# Changing a minibinder against a MarR family regulator

The target is a MarR family transcriptional regulator from Sphingomonadaceae.

Target sequence: MQPTRYLITPLMEGFEWFDDGLQSSLKAAGWAPVTRSESMVIMHVLTGTNRPADIARALRLSRQAVHSTIDGLVEAGFFARVDDPEDGRIKILVLAERGMAMHNDANAIVDGLVAELEARIGKRRVRALREAFEMDWGSPPVVPVKR

Starting binder: QNLFIPKDPEKGLKFFKRQAKALQNRIEKIEKEGGSEEEKRNYPYAKEFLLENLVMIKYLEERLKQ

A model of the two together, with the target as the first chain:
Amino acid sequence: MQPTRYLITPLMEGFEWFDDGLQSSLKAAGWAPVTRSESMVIMHVLTGTNRPADIARALRLSRQAVHSTIDGLVEAGFFARVDDPEDGRIKILVLAERGMAMHNDANAIVDGLVAELEARIGKRRVRALREAFEMDWGSPPVVPVKR
Amino acid sequence: QNLFIPKDPEKGLKFFKRQAKALQNRIEKIEKEGGSEEEKRNYPYAKEFLLENLVMIKYLEERLKQ
Repeated sequence: MQPTRYLITPLMEGFEWFDDGLQSSLKAAGWAPVTRSESMVIMHVLTGTNRPADIARALRLSRQAVHSTIDGLVEAGFFARVDDPEDGRIKILVLAERGMAMHNDANAIVDGLVAELEARIGKRRVRALREAFEMDWGSPPVVPVKR
Repeated sequence: QNLFIPKDPEKGLKFFKRQAKALQNRIEKIEKEGGSEEEKRNYPYAKEFLLENLVMIKYLEERLKQ
């Protein structure tokens, strides 16, 4: 039986396994590597933040740096700017041609990585992991240290 | 199916609804008024992305009712 504190390292290694597989597979599919700034902007747009000002706040970057990164992504065809339906003076980011193509490839790759993990450790264990992460863990408590 | 399922379904629902509306408005504008060469090139991808947003909205609405 492993000590309970051993859980943090396996979680990190599990994430790295998926990330390594995703990045290697995207490269093999012909996607050029993106910069860290580009990657973080893409991830934010995909996960619930598509106003440039909100992205700048989340990344703790200047608005100028974020706009420069976005301009490059728009020029490269990853994003398009469209009017925010809640405020017509604001533009939000949506996926465009290359962004949609990359998104579709990434989804297919992750499906394949999950299938490979299922083949290696069994569907039951993968389902248990998914179910655990899908539960509401709540906020972490402050754990006192006894002296 | 989806790489990025939000952990906060209410916040995610707001996000996907806003994005879907923006995409619908853009699609309708292109259909009604035409578009630039860039807009026409991206039109099929905007429709595809809208569909993905609508699927996610349905999923999140069902999750919130449980």

Every structure and every shift in binding described here is computed, not measured.

## L3H

Which binds the target more strongly, L3H or the starting design? Neither; the predictions look about equivalent. Leu3, in the binder's N-terminal loop, has no steady partner. Histidine reaches the target's Val110, but that contact brings no clear benefit, and the starting design remains the current lead.

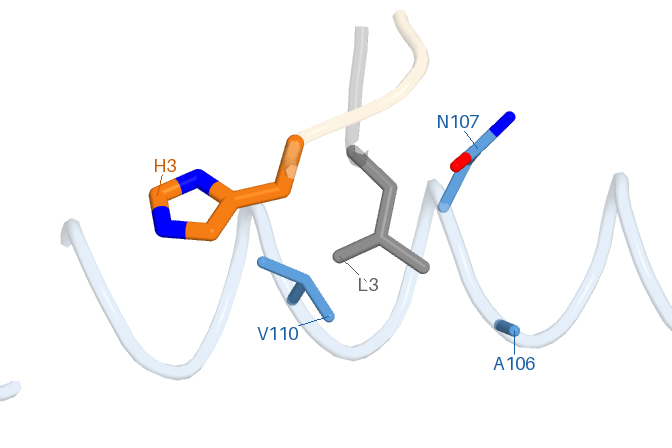
L3H near the target's Ala106, Asn107 and Val110, with the old side chain in gray, the new one in orange and target residues in blue. Only one of the repeated predictions is pictured each time, with dashes for its possible hydrogen bonds; the discussion ignores those that don't recur across predictions.

## F15D

How would F15D change engagement with the target? It is predicted to strengthen it. In the binder's first helix, Phe15 lies against the target loop formed by Gly48, Thr49 and Asn50. Aspartate keeps the Gly48 contact and adds a backbone hydrogen bond with Asn50, while the binder's Gln19 loses its bond to that residue.

Nearby, the binder's Phe16 now meets the target's Thr47 and Gly48, and its Arg18 meets Arg51. The smaller side chain may let the helix settle against the loop. F15D is carried forward.

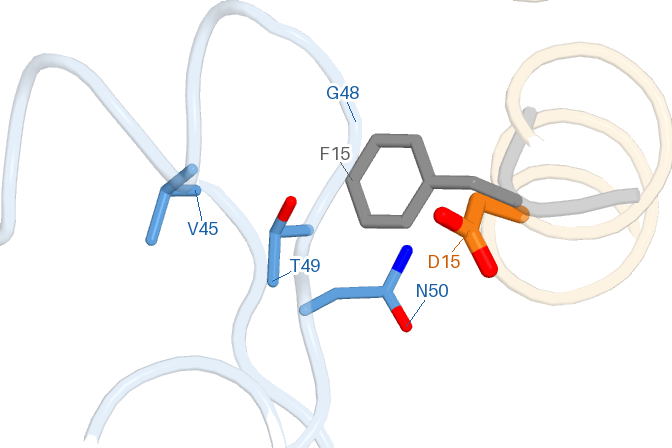
F15D beside the target's Val45, Gly48, Thr49 and Asn50.

## D15N

Is the D15N candidate predicted to bind more strongly? No, it appears to bind far more weakly. Asp15's contacts with the target's Gly48 and Asn50 give way to a complex that cannot be modelled reliably. Asparagine is nearly the same size but neutral, which suggests that the charge matters, although Asp15 shows no salt bridge to the target. Asp15 stays.

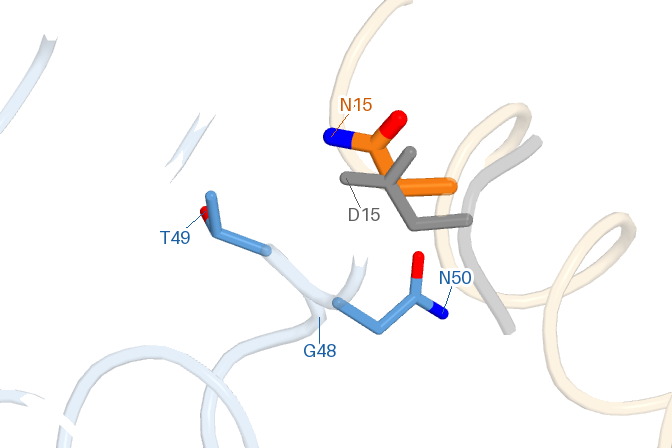
D15N beside the target's Gly48, Thr49 and Asn50.

## F16I

Does F16I hurt binding? Yes, in the prediction it does. The binder's Phe16 covers the target's Thr47 and Gly48, whereas isoleucine only grazes Gly48. The binder shifts, and its Arg18 loses hold of the target's Asn50 and Arg51. New contacts, including a salt bridge from binder Arg26 to target Glu97, do not compensate. A broad ring probably fits this loop better, and Phe16 is kept.

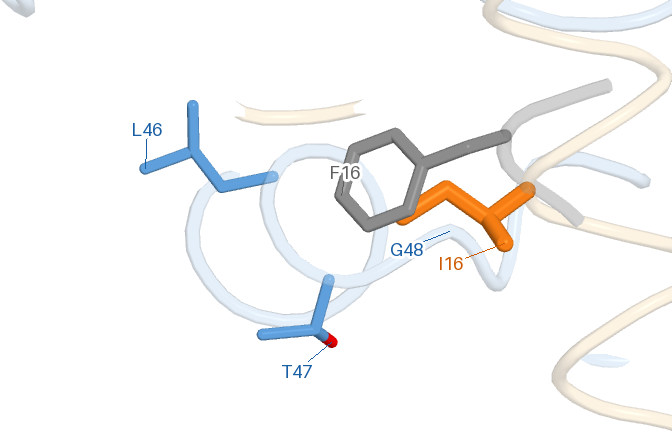
F16I beside the target's Leu46, Thr47 and Gly48.

## L3H with Asp15 in place

Is L3H likely to make the current lead stickier? Yes, it is predicted to be much stickier. Here the binder's Leu3 already touches the target's Val110. Histidine adds contact with Asn107 and Asp111, a backbone hydrogen bond with the former and a hydrogen bond to the latter. The binder's Phe4 also settles against the target's His103, Ala106 and Asn107.

Why did the same change do so little before? Asp15 may position the binder so that histidine can reach its polar partners. L3H joins F15D in the current lead.

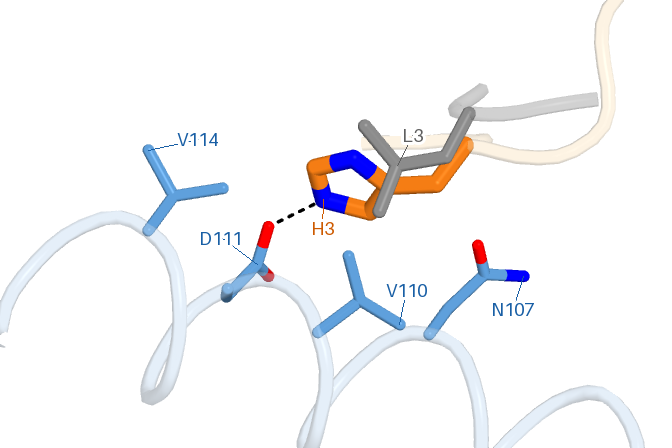
L3H among the target's Asn107, Val110, Asp111 and Val114.

## K21H

Which binds more strongly, K21H or the current lead? The current lead, by a wide predicted margin. At this position in the binder's first helix, lysine and histidine both touch the target's Pro85, so the contacts do not explain the gap. Lysine's positive charge might suit that acidic target loop. Lys21 stays.

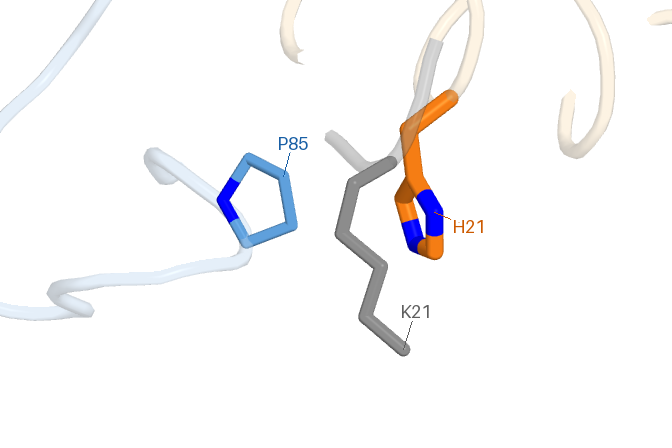
K21H next to the target's Pro85.

## F49M

What would F49M do to engagement? It leaves predicted engagement about the same. Phe49, in the binder's second helix, rests on a hydrophobic patch made of the target's Val94, Leu95 and Met100. Flexible, nonpolar methionine reaches the same residues, though binder Glu52 loses its hydrogen bond to target His103. A ring seems optional here, but the change is not adopted.

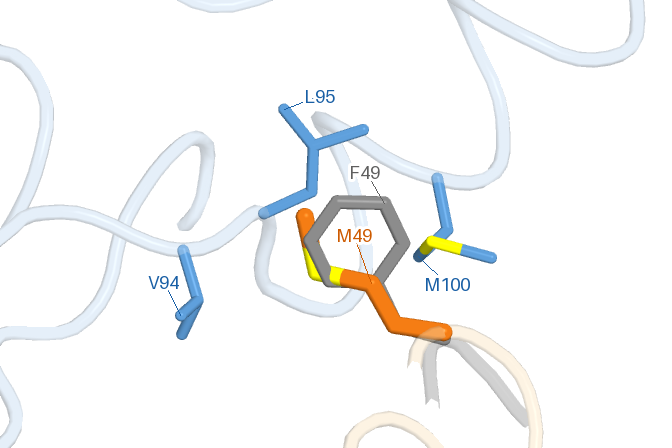
F49M against the target's Val94, Leu95 and Met100.

## R18I

Is R18I predicted to bind more strongly? No, it appears much weaker. From the binder's first helix, Arg18 hydrogen-bonds to the target's Asn50, forms a salt bridge with Glu86, and lies along Arg51, Asp84, Pro85 and Ile92. Isoleucine retains only the contacts with Asp84, Pro85 and Ile92.

The binder shifts and gains salt bridges through Lys11 and Lys14, but its His3 leaves the target's Asn107 and Val110. Arginine's polar tip seems valuable despite the like charge of target Arg51 nearby. Arg18 stays.

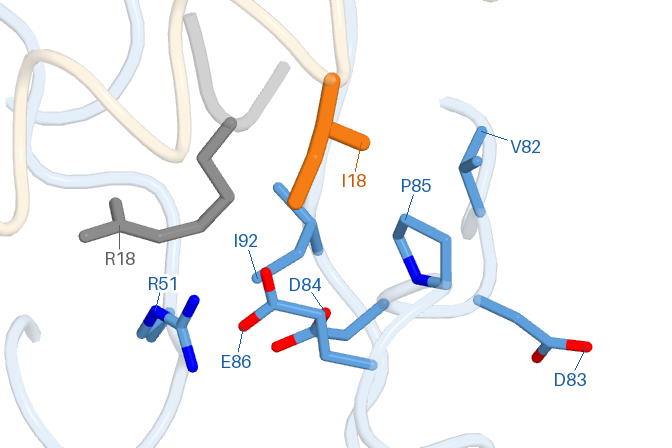
R18I near the target's Arg51, Asp84, Pro85, Glu86 and Ile92.

## E48D

Does E48D hurt binding? Yes, the predicted loss is large. Glu48, in the binder's second helix, lies across the target's Met100 and hydrogen-bonds to Asn104. Aspartate, one carbon shorter, loses that bond and hardly reaches Met100. The binder's His3 also lets go of the target's Asn107 and Val110. Since the charge is unchanged, reach is the likely issue. Glu48 is retained.

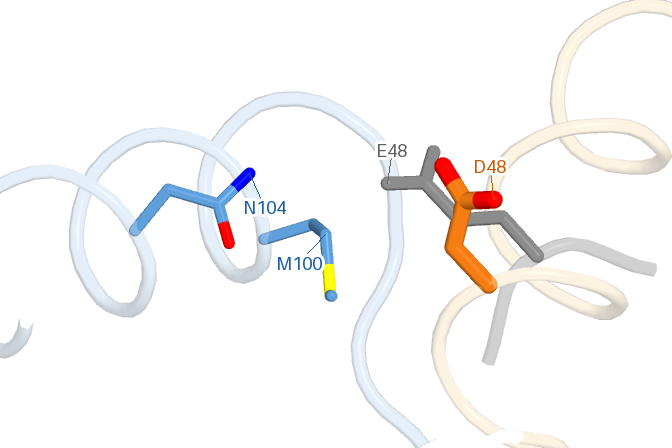
E48D beside the target's Met100 and Asn104.

## R18Q

Would R18Q make the binder stickier? No, it is expected to be far less sticky. Glutamine hydrogen-bonds to the target's Asp84 and touches Pro85, but gives up arginine's Glu86 salt bridge and Asn50 bond. The binder's Gln19 picks up a bond to Asn50 while its Asp15 loses one. Taken with R18I, this suggests the site wants length and positive charge, so Arg18 remains.

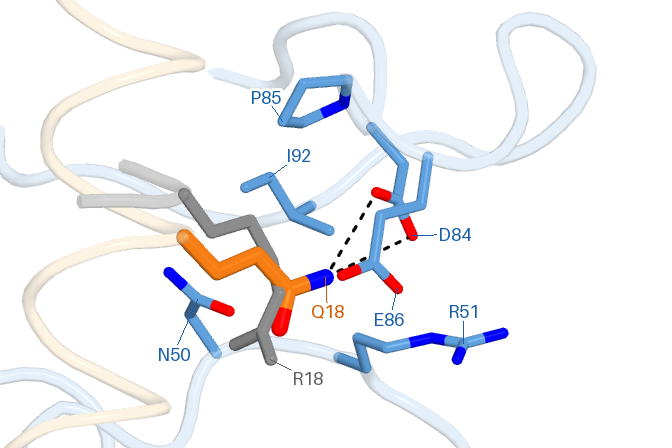
R18Q among the target's Asn50, Arg51, Asp84, Pro85, Glu86 and Ile92.

## F49Y

Rank F49Y against the current lead: which binds more strongly? The candidate appears stronger in the prediction. Tyrosine covers the target's Val94, Leu95 and Met100 just as phenylalanine does, and its hydroxyl shows no new hydrogen bond to the target. Binder Asp15 is no longer close to the like charge of target Asp54, which might help, but the local contacts leave the gain unexplained. F49Y is carried forward with L3H and F15D.

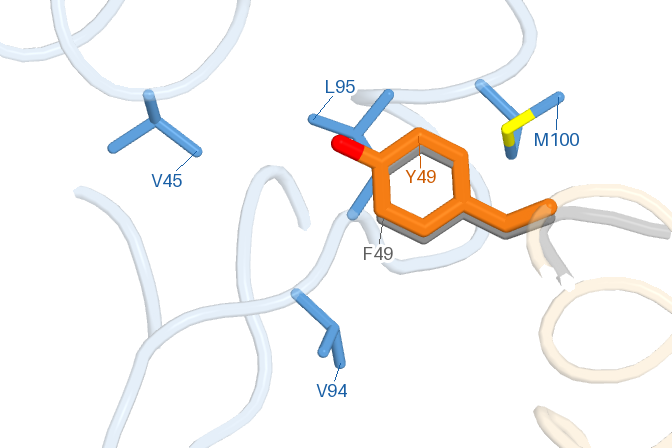
F49Y near the target's Val45, Val94, Leu95 and Met100.

## F16L

How would F16L alter engagement? It is predicted to weaken it sharply. Phe16 rests on the target's Thr47 and Gly48, but with leucine no dependable binding arrangement emerges. As with isoleucine, being hydrophobic seems insufficient without the flat ring. Phe16 stays.

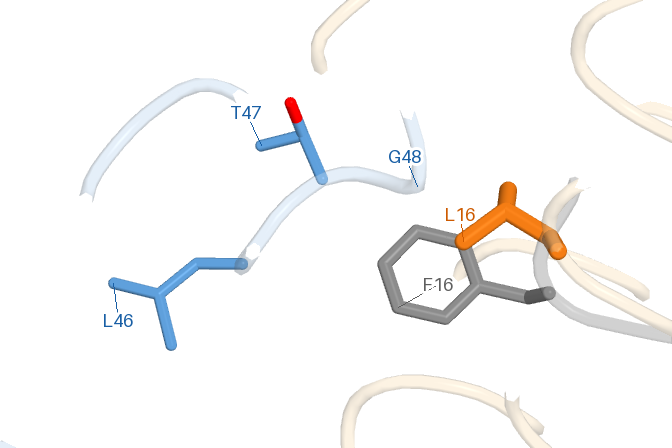
F16L beside the target's Leu46, Thr47 and Gly48.

## D15F

Is D15F predicted to bind more strongly? No, it appears far weaker. Restoring the original phenylalanine leaves the binder's placement uncertain, so nothing can be named that replaces Asp15's contacts with the target's Gly48 and Asn50. Both neutral alternatives fare worse than aspartate, which is kept.

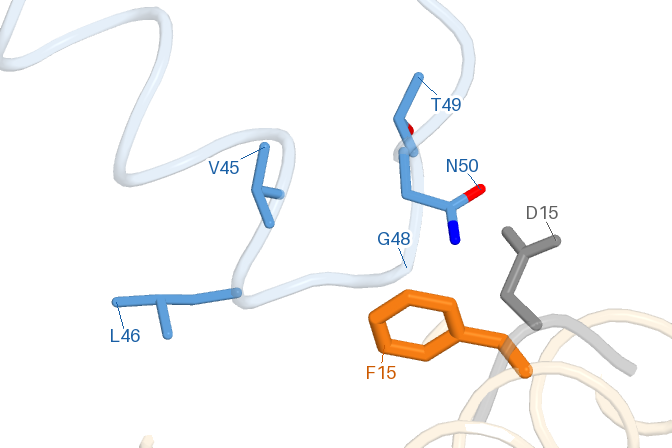
D15F near the target's Val45, Leu46, Gly48, Thr49 and Asn50.

## P6K

Does P6K hurt binding? Yes, it is predicted to hurt badly. Pro6, in the binder's N-terminal loop, only brushes the target's Thr47, and lysine finds no lasting partner. How could so little contact matter? The binder's His3 loses the target's Asn107 and Val110, suggesting that rigid proline holds the loop in shape. Pro6 remains.

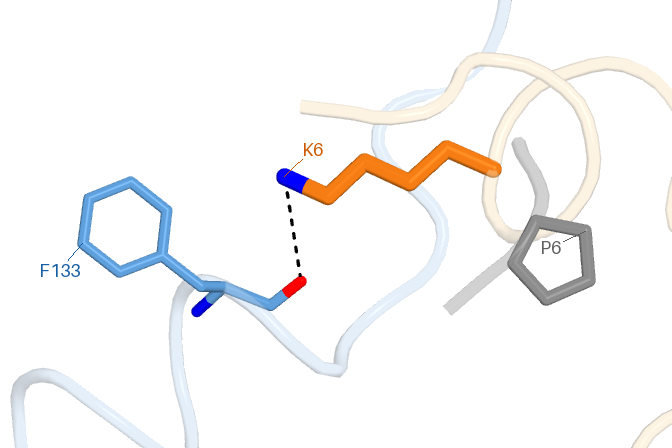
P6K with the target's Phe133, the old binder laid onto the new pose.

## H3L

Is H3L likely to make the binder stickier? No, the prediction is much less sticky. Leucine still touches the target's Val110 but loses histidine's hydrogen bonds with Asn107 and Asp111. The reversal supports the idea that these polar contacts anchor the binder's loop once Asp15 is present. His3 stays.

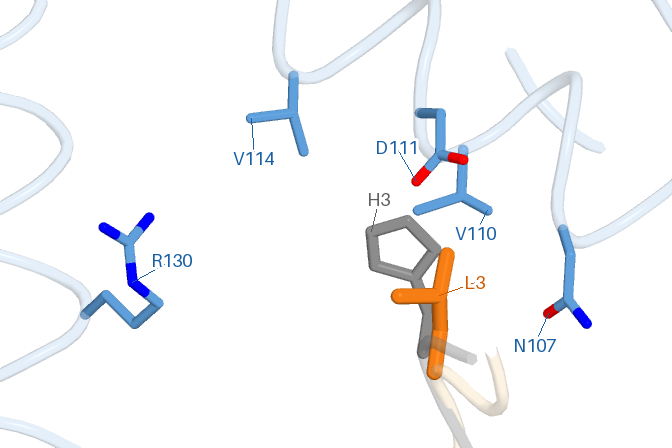
H3L near the target's Asn107, Val110, Asp111, Val114 and Arg130.

## F16H

Between F16H and the current lead, which binds more strongly? The prediction favors the current lead. Histidine keeps phenylalanine's contact with the target's Gly48 but loses Thr47. Binder Gln19 gains a hydrogen bond to the backbone of target Leu93, while binder Asp15 comes close to the like-charged target Asp54. A smaller, more polar ring apparently covers this loop less well. Phe16 is retained.

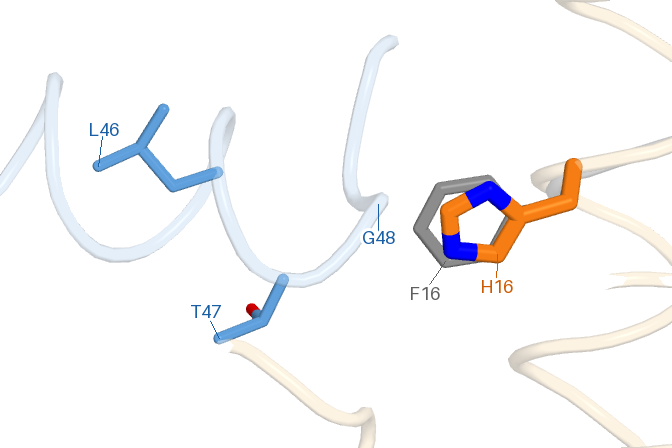
F16H beside the target's Leu46, Thr47 and Gly48.

## Q1T

How would Q1T affect engagement? It leaves the prediction essentially unchanged. The binder's first residue keeps its backbone hydrogen bond with the target's Asp111, and threonine adds another bond to that residue. At a chain end that is probably mobile and exposed to water, the addition may be worth little. Gln1 stays.

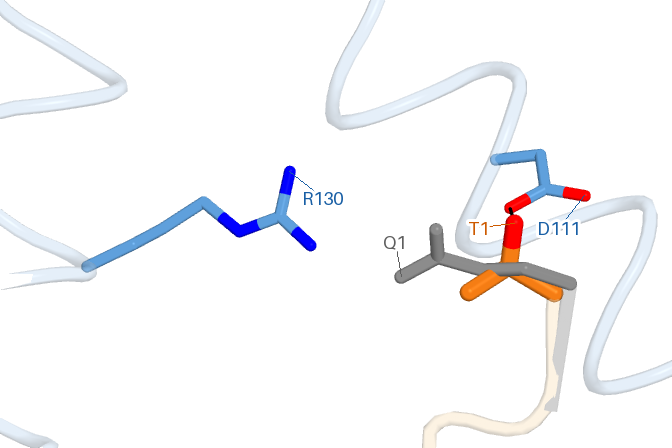
Q1T near the target's Asp111 and Arg130.

## L23I

Is L23I predicted to bind more strongly? No, it appears weaker. Both side chains reach the target's Val94 from the binder's first helix, and binder His3 even gains contact with target Asp111, so the contacts offer no explanation. Isoleucine branches next to the backbone, which may suit the helix less well. Leu23 is kept.

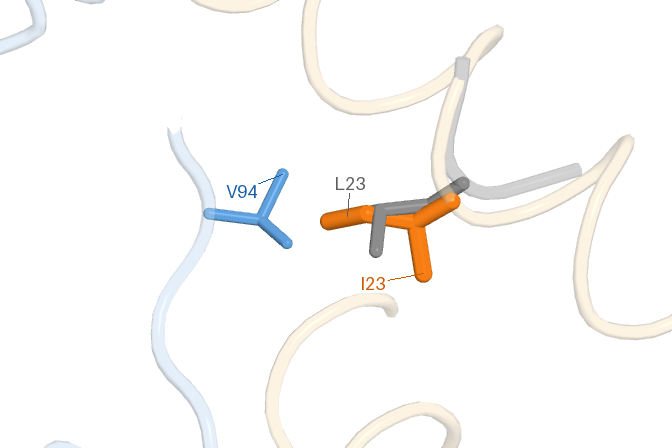
L23I against the target's Val94.

## Y49I

Does Y49I hurt binding? Yes, the predicted damage is severe. Tyr49 spans the target's Val94, Leu95 and Met100, whereas the isoleucine candidate yields no trustworthy model of the complex. Since phenylalanine and methionine also span this patch, isoleucine may be too short or branch too close to the helix. Tyr49 stays.

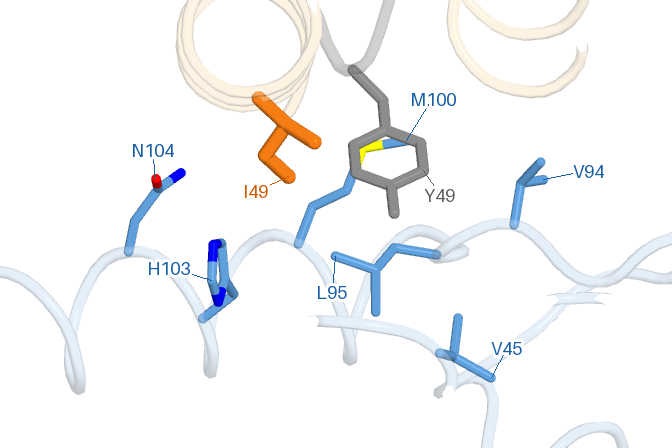
Y49I near the target's Val45, Val94, Leu95, Met100, His103 and Asn104.

## What this target wants from a binder

The best design overall carries L3H+F15D+F49Y. It is predicted to bind far more strongly than the starting design, with a confidently modelled interface.

Final binder: QNHFIPKDPEKGLKDFKRQAKALQNRIEKIEKEGGSEEEKRNYPYAKEYLLENLVMIKYLEERLKQ

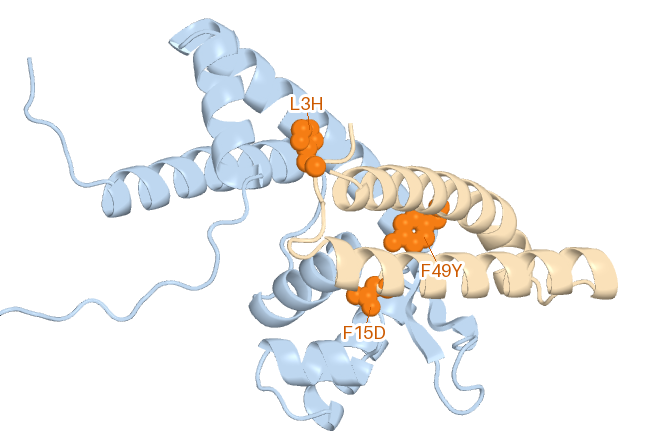
The final complex, with the target in pale blue, the binder in pale orange and the side chains that differ from the start as orange spheres.

In the binder's N-terminal loop, the predictions favor His3 for hydrogen bonding with the target's Asn107 and Asp111, a benefit seen only with Asp15 present. Binder Phe4 adds nonpolar contact beside it, and Pro6 probably shapes the loop.

In the first helix, they favor a small acidic side chain at position 15 and a large nonpolar ring at 16, both facing the target loop around Gly48. Position 18 calls for arginine, long enough to link the target's Asn50 and Glu86. Lys21 and Leu23 are preferred to the alternatives tried, for less clear reasons.

In the second helix, they favor glutamate's reach at position 48, toward the target's Asn104. Position 49 needs a side chain that spans the target's Val94, Leu95 and Met100, with tyrosine ahead of phenylalanine and methionine.

The predictions argue against removing the charge at binder positions 15 or 18, shrinking the side chains at 16 or 48, replacing Pro6 with lysine, and placing isoleucine at 23 or 49. Even swaps as modest as D15N and E48D carry a large predicted cost.